Designing a minibinder against the Hydra DHX8-like helicase

Target, from Hydra vulgaris ATP-dependent RNA helicase DHX8-like isoform X1 (possibly a single domain): MEELRQLEFLSLLSKVCTELENHLKINDKTLAEFIIMLASKSKTVKGFKSQLYKNGAEFPDSLILNLHRLTKHLHPVCPSKREVSVLY

Starting minibinder, 89 residues: SNKNEKKAKKLLKKMKKKAKKAFKNKPKGTSLEFETKNGKVFANKSADGGVVIMHLANPNKGKPFLDLSEEELEEIEKKFDEAIKKLLQ

Folding the sequences together gives this model.
């Protein structure tokens, strides 16, 4: 269980690093870890953008959306009802 | 407090203006970075040509950029200006 969570986190970290490299030309593990931590504090794209802004970041909306989808896809909110909606 | 947040936002706007000027003739992906007592600062010319700035608060006791004190903001401004000067030399 913990080993699966580690593998999922390492996969997320790798994908976030790739996204940052594509948009910012930076491959920094510490930055990627920080962004994942900020994303975990919000359920919505608007909330994630607000967390980034509190830390000075005004990322392009396309980057914000991609980062949010990556973090949501690997850590989907558990649906409280029958599964009829798309999780991404 | 609220006064510090207003000052932090003003500094962020100033830094973005300076970075935009400094990066104008630089390739996309050009960046500068520096460390402060409270964390690490990146400024970067993104793939779309815009400027991105981010403050990475230290894991344990760091504060988000908008919560920084006047003294902490002054350190960032000083080091940012130094980094810009180095980039343009």
């Amino acid at each position: 269980m913990e080993e699966l969570r580690q593998l999922e986190f390492l996969s997320l970290l790798s994908k976030v690093c790739t996204e940052l490299e594509n948009h910012l030309k930076i491959n920094d593990k510490t930055l990627a870890e920080f962004i994942i931590m900020l994303a975990s504090k919000s359920k919505t794209v608007k909330g994630f953008k607000s967390q980034l802004y509190k830390n000075g970041a005004e990322f392009p909306d396309s980057l914000i959306l991609n980062l949010h989808r990556l973090t949501k896809h690997l850590h989907p909110v558990c649906p409280s009802k029958r599964e009829v909606s798309v999780l991404y | 407090s609220n006064k510090n947040e207003k000052k932090a936002k003003k500094l962020l706007k100033k830094m973005k203006k300076k970075a935009k000027k400094a990066f104008k003739n630089k390739p996309k992906g050009t960046s500068l970075e520096f460390e402060t007592k409270n964390g690490k600062v990146f400024a970067n010319k993104s793939a779309d040509g815009g400027v991105v700035i981010m403050h990475l608060a230290n894991p344990n006791k760091g504060k988000p950029f908008l919560d920084l004190s006047e003294e902490e903001l002054e350190e960032i401004e000083k080091k940012f200006d130094e980094a810009i000067k180095k980039l343009l030399q």

The site on the target includes helical residues N22 to L24, T30, L31, F34, M37 and L52 to N55, along with loop residues K25, I26, D28 and G56 to F59. The binder meets it with its first helix, its strands and its loops. All structures and effects on binding here come from a model's computations, not from measurements. Each round mutates the parent, meaning the best design so far, and is compared with it.

Round 1. In the binder's first helix, L12 packs on target G56 and K16 forms a salt bridge with target E58. What does L12->A/K16->A do?

Prediction: The variant ranks worse, and the model cannot place it confidently. Losing both a hydrophobic contact and a charge pair probably loosens the helix from the target's loop, though their shares cannot be separated.

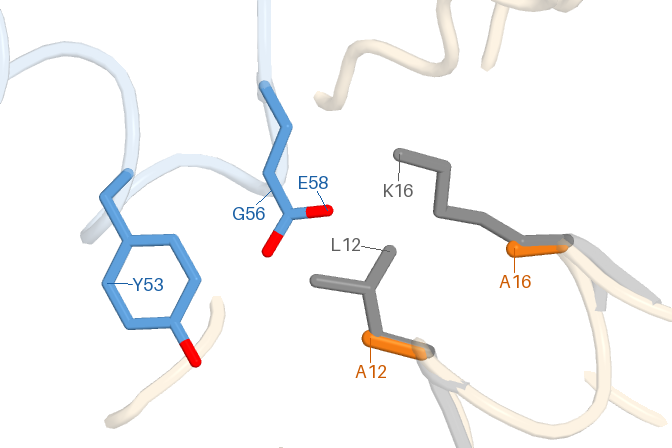
L12->A/K16->A on the parent's pose near target Y53, G56 and E58, with old side chains gray, new ones orange and target residues blue. Only one of the repeated predictions is pictured each time, with dashes for its possible hydrogen bonds; the description keeps to bonds found in a majority of the models.

Round 2. Binder loop residue P64 rests against target K54. How does P64->G fare?

Prediction: It is less likely to bind, by the model, and has no reliable pose. Proline restricts the backbone while glycine frees it, so the mutation may unsettle the neighboring binder residues F65 and L66, which hydrogen-bond to the backbone of target K54.

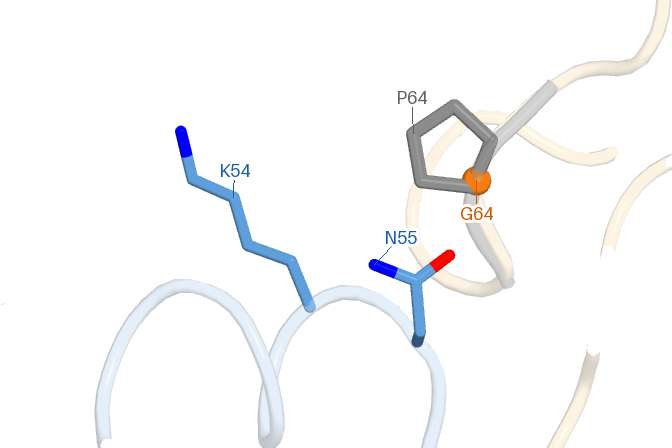
P64->G on the parent's pose, with target K54 and N55.

Round 3. L56, on the binder's third strand, packs on target T30, L31 and F34. What follows from L56->A?

Prediction: The effect is predicted to be neutral, and the parent stays. Alanine keeps only the F34 contact. Binder A57 now also reaches F34, while binder F42 loses target I26. The leucine's bulk seems dispensable.

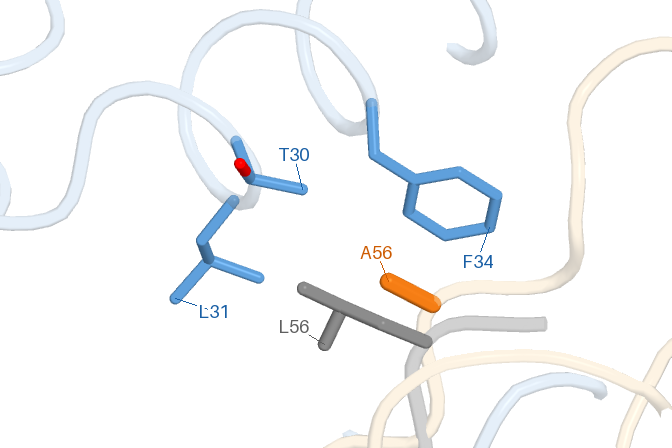
L56->A beside target T30, L31 and F34.

Round 4. Binder K9, in the first helix, grazes target Y53, and K40, on the second strand, forms a salt bridge with target D28. What about K9->L/K40->H?

Prediction: The pair is predicted to impair binding, and no dependable pose emerges. Histidine is shorter than lysine and mostly uncharged, so loss of the salt bridge is a plausible cause, although K9->L may contribute.

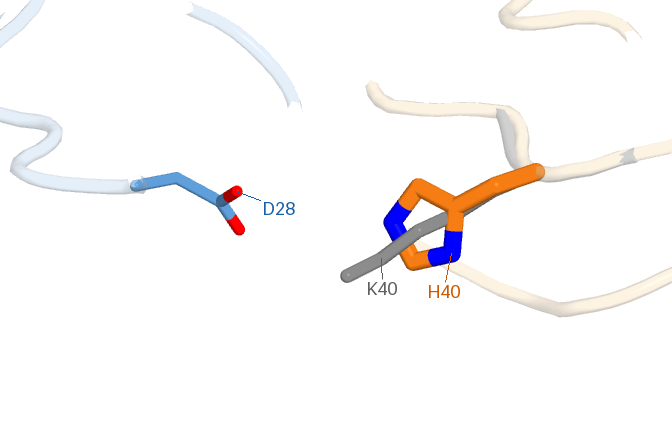
K40->H on the parent's pose, with target D28.

Round 5. S46, on the binder's second strand, touches target L24. Binder loop residue L66 packs on target Y53 and K54 and shares a backbone hydrogen bond with K54. How does S46->K/L66->Y compare?

Prediction: It ranks worse, with its placement left uncertain. A long, charged lysine may fit poorly against L24, but this round cannot distinguish that from an effect of the tyrosine.

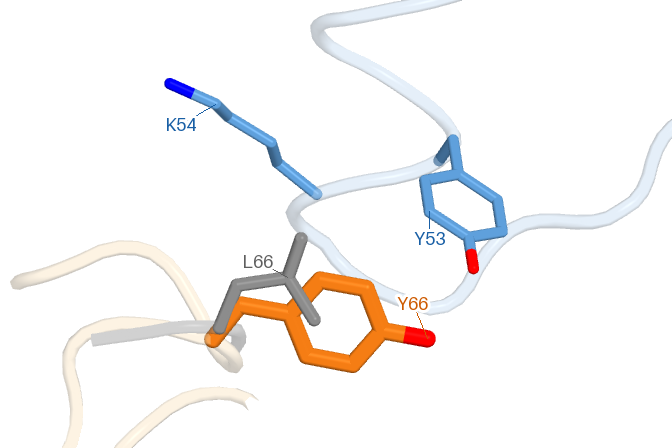
L66->Y with target Y53 and K54.

Round 6. Binder S46 lies against target L24, and H55, on the third strand, makes a backbone hydrogen bond with target N55. What is the effect of S46->A/H55->N?

Prediction: Predicted affinity is higher, and this variant becomes the parent. Both contacts persist, so the contacts alone do not explain the gain. Alanine may suit the nonpolar L24 better than serine does, but neither mutation is tested alone.

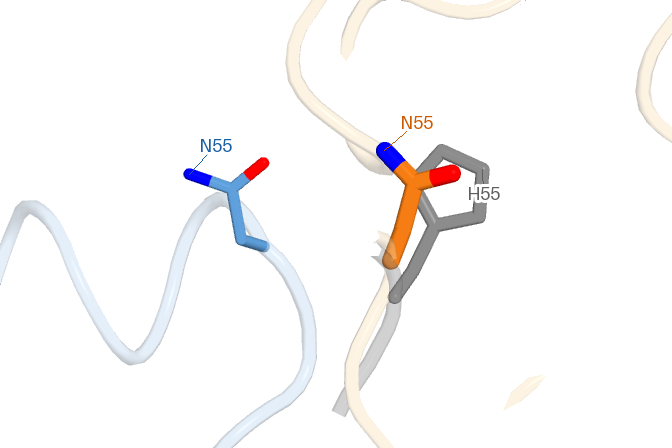
Binder H55->N next to target N55.

Round 7. Binder A57, on the third strand, only brushes target F34 and N55. What happens with A57->V?

Prediction: The mutation is predicted to be deleterious and is dropped. Valine does pack on F34, so an added contact is no guarantee of a better design. Its branched side chain may be awkward here, though the contacts give no clear reason.

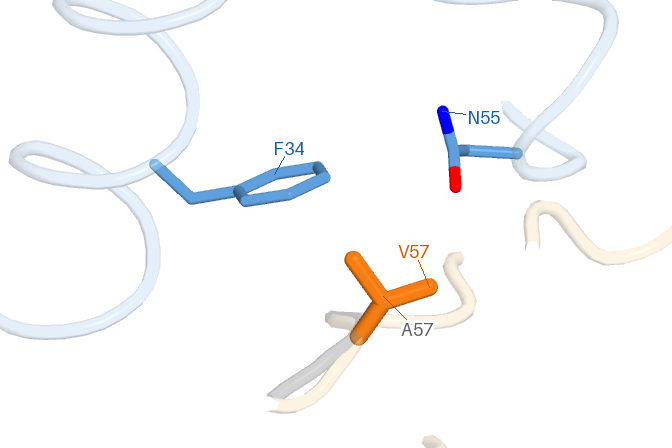
Binder A57->V with target F34 and N55.

Round 8. E33, on the binder's first strand, sits near the like charge of target D28, while binder L66 lies on target Y53 and K54. How does E33->Q/L66->Y do?

Prediction: It ranks about level with the parent, which is retained. Glutamine removes the like charge and hardly touches D28, and tyrosine keeps the leucine's contacts. Binder A47 gains target K25, but binder I53 loses its backbone bond to target A57. Unless the mutations offset each other, tyrosine is tolerated, pointing to the lysine as the problem in round 5.

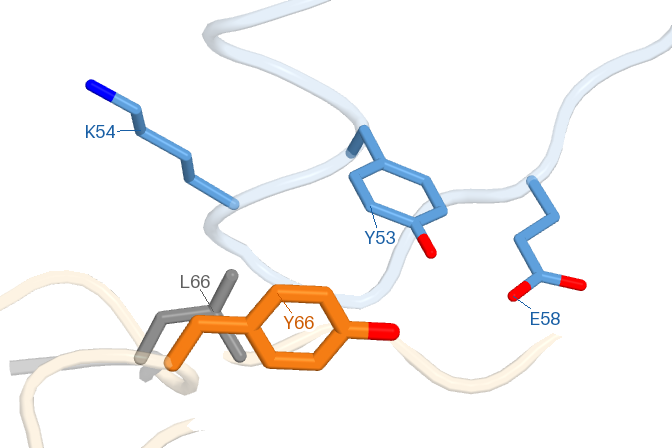
L66->Y with target Y53, K54 and E58.

Round 9. The parent now carries A46 and N55, and its L56 still contacts target T30, L31 and F34. What does L56->A do in this setting?

Prediction: Here it is predicted to improve binding, and it is carried forward. Alanine again touches only F34. Binder A47 picks up target K25, and binder N44 stops packing on target I26. A smaller side chain may let the sheet settle differently, and the contrast with round 3 suggests that the benefit depends on the surrounding sequence.

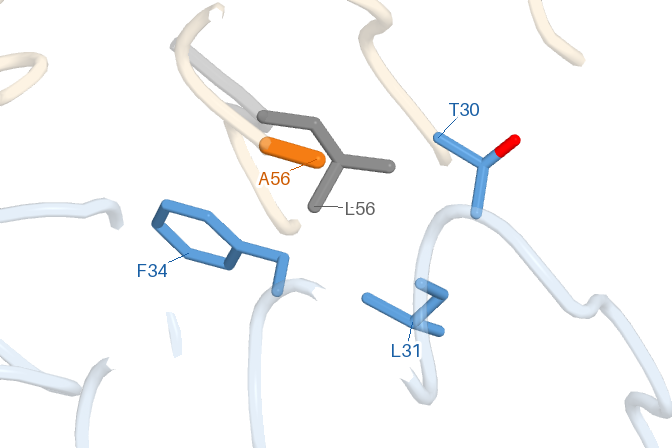
L56->A in the round 6 design, with target T30, L31 and F34.

Round 10. Binder L12 contacts target G56, and binder P64 contacts target K54. What comes of L12->A/P64->A?

Prediction: The variant is less likely to bind, by the model. A12 makes no lasting contact, A64 still packs on K54, and binder M54 loses a contact with target N55. Shortening the leucine or relaxing the loop could each be responsible, in line with rounds 1 and 2.

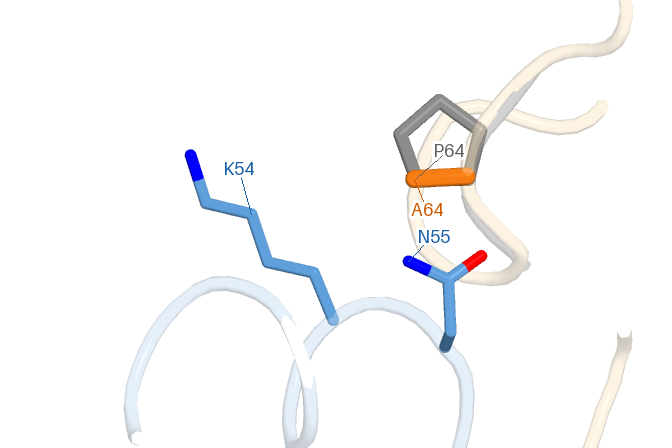
P64->A with target K54 and N55.

Round 11. Binder K9 makes only glancing contact with target Y53. What does K9->G change?

Prediction: Predicted affinity is essentially unchanged, and the parent stands. Glycine has no steady contact with the target. The lysine seems to contribute little, which makes K40->H the likelier cause in round 4, although leucine at position 9 is never tested alone.

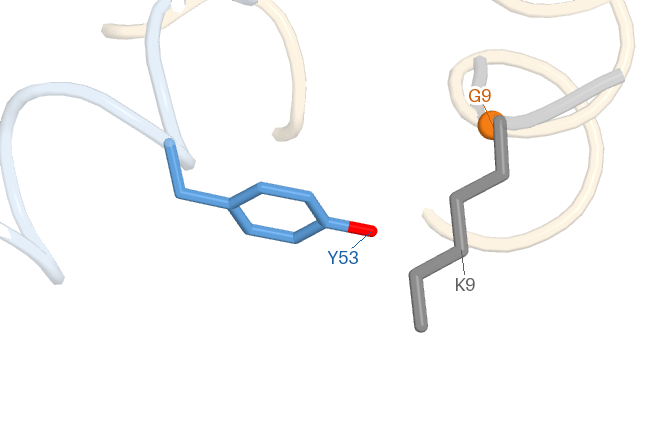
K9->G near target Y53.

Round 12. Binder loop residue A47 packs on target H23 and K25 and forms a backbone hydrogen bond with H23. Binder L66 sits against target Y53 and K54. How does A47->D/L66->Y fare?

Prediction: It ranks far worse. D47 loses the backbone bond and scarcely reaches H23, while Y66 keeps K54 but not Y53. Binder A46 leaves target L24, and binder M54 loses target F34 and N55. New contacts, from binder N44 to target I26 and binder M54 to target F59, do not compensate. Since tyrosine seems tolerated in round 8, the likelier cause is a charged aspartate where the two backbones meet.

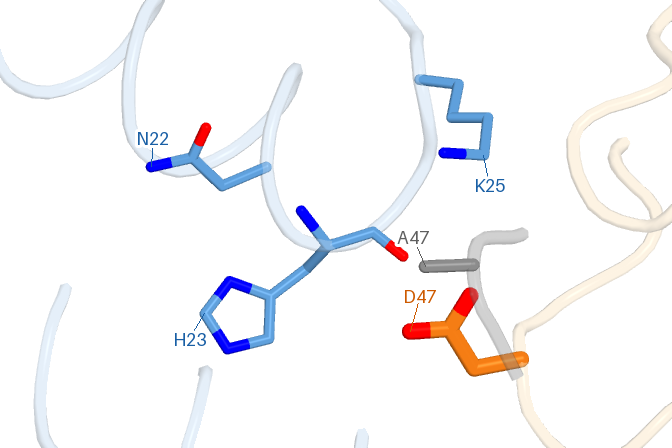
A47->D with target N22, H23 and K25.

Round 13. Binder A46 packs on target L24, and binder P64 on target K54. What is expected of A46->K/P64->G?

Prediction: Binding is predicted to be severely impaired, and the model finds no convincing pose. P64->G already ranks worse alone, and lysine at 46 also appears in the poorer variant of round 5. Both ends of the interface may be disturbed at once.

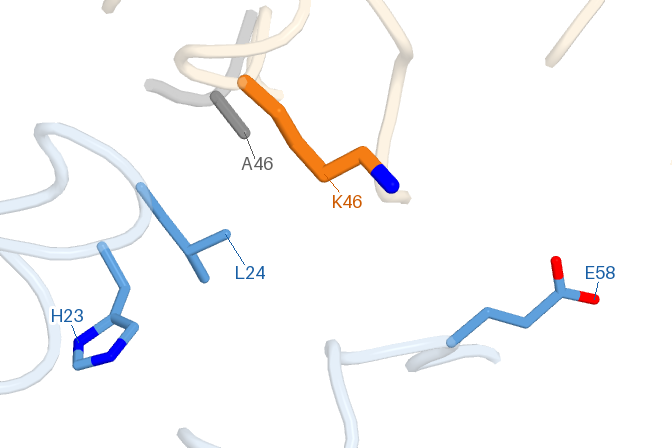
A46->K with target H23, L24 and E58.

Round 14. N44, on the binder's second strand, hydrogen-bonds to the backbone of target L24. What does N44->I do?

Prediction: The mutation is predicted to be beneficial and joins the parent. Isoleucine gives up the hydrogen bond and packs on target L24 and I26. Binder M54 gains target F59, while binder F42 loses I26. Covering this nonpolar patch is probably worth more than the polar bond, and isoleucine also suits a strand.

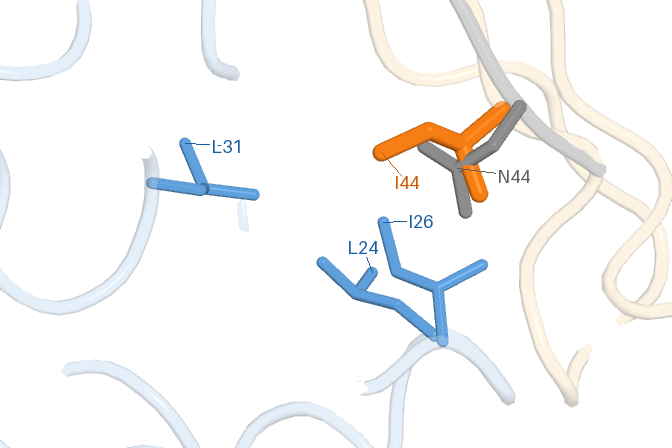
N44->I with target L24, I26 and L31, the earlier binder laid onto the new pose.

Round 15. F42, on the same binder strand, packs on target D28 and L31. How does F42->L compare?

Prediction: Predicted affinity is much lower. Leucine only skims target D28, T30 and L31. Binder K40 gains target T30, but binder I44 and A46 both lose target L24, and binder A47 no longer packs on target H23. The aromatic ring appears to seat the whole strand in a way leucine cannot.

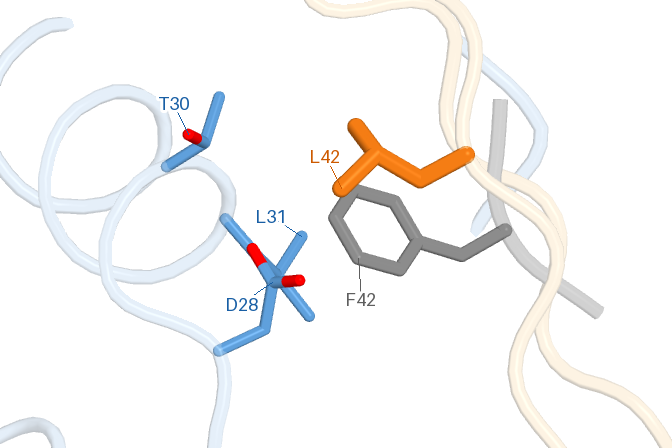
F42->L with target D28, T30 and L31.

Round 16. Binder A47 holds its backbone bond to target H23 and packs on H23 and K25, while binder A56 touches target F34. What results from A47->K/A56->S?

Prediction: The variant is far less likely to bind, by the model, and cannot be positioned with confidence. Lysine brings bulk and a like charge near target K25, and serine puts a hydroxyl by the nonpolar F34. Either could matter, though round 12 also hints that position 47 takes charged side chains poorly.

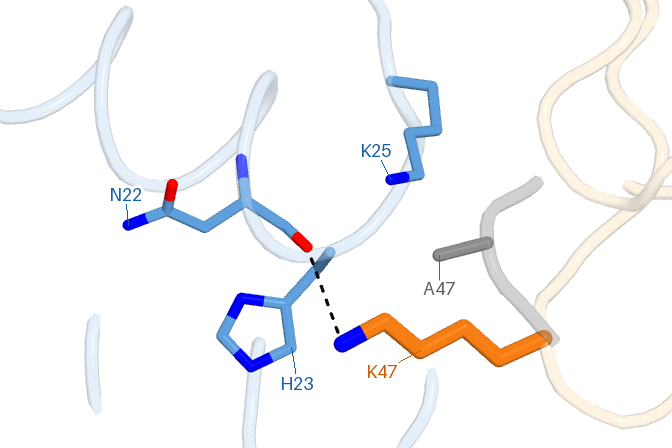
A47->K with target N22, H23 and K25.

Round 17. N4, in the binder's first helix, has no steady target contact, and binder F42 lies against target D28 and L31. What does N4->Q/F42->Y do?

Prediction: It ranks better and becomes the parent. Q4 remains out of contact. Y42 preserves the ring's packing and adds hydrogen bonds to target D28 and the backbone of target L31. The tyrosine is the probable source of the gain, though it is not tested alone.

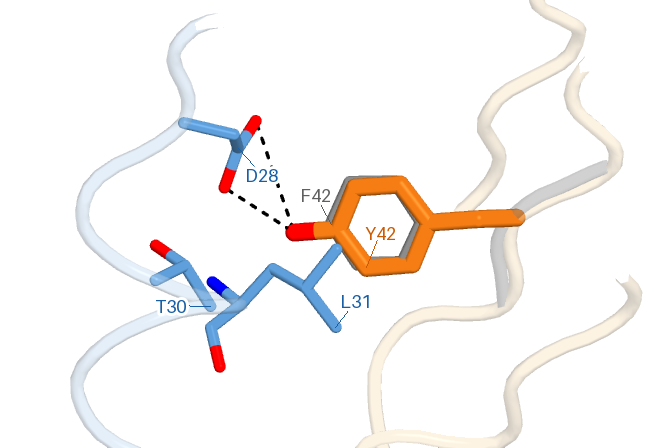
F42->Y with target D28, T30 and L31.

The best design overall is that of round 17, which carries N4->Q/F42->Y/N44->I/S46->A/H55->N/L56->A. It ranks far better than the starting design, and its predicted interface is confident.

Final sequence: SNKQEKKAKKLLKKMKKKAKKAFKNKPKGTSLEFETKNGKVYAIKAADGGVVIMNAANPNKGKPFLDLSEEELEEIEKKFDEAIKKLLQ

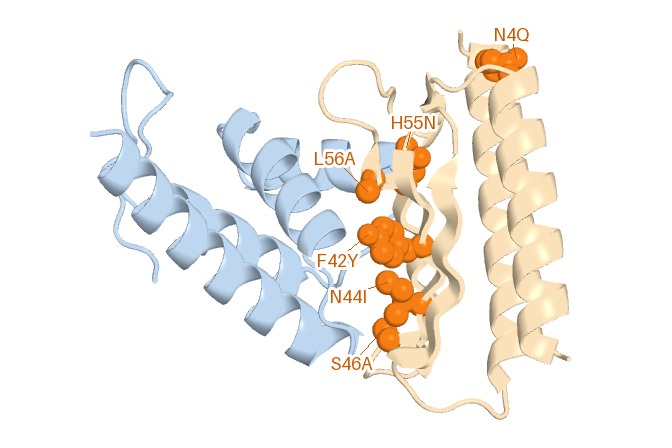
The final complex, with the target pale blue, the binder pale orange and side chains that differ from the start shown as orange spheres.

Against this target, the predictions favor a binder whose second strand offers an aromatic ring at 42, preferably tyrosine, to target D28 and L31, and a hydrophobic side chain such as isoleucine at 44 to target L24 and I26. They favor small, uncharged residues at binder positions 46 and 47, beside target H23 to K25, and alanine at 56 and 57, near target F34. Binder V52 and M54, never mutated here, supply further nonpolar packing.

Backbone hydrogen bonds tie binder A47 to target H23, binder I53 to target A57, binder N55 to target N55, and binder F65 and L66 to target K54. The predictions support keeping P64 in that last loop. On the less direct evidence of paired mutations, they also support binder L12 against target G56 and the salt bridges from binder K16 to target E58 and binder K40 to target D28. They disfavor leucine at 42, valine at 57, glycine at 64 and, again from paired mutations, charged side chains at 46 or 47.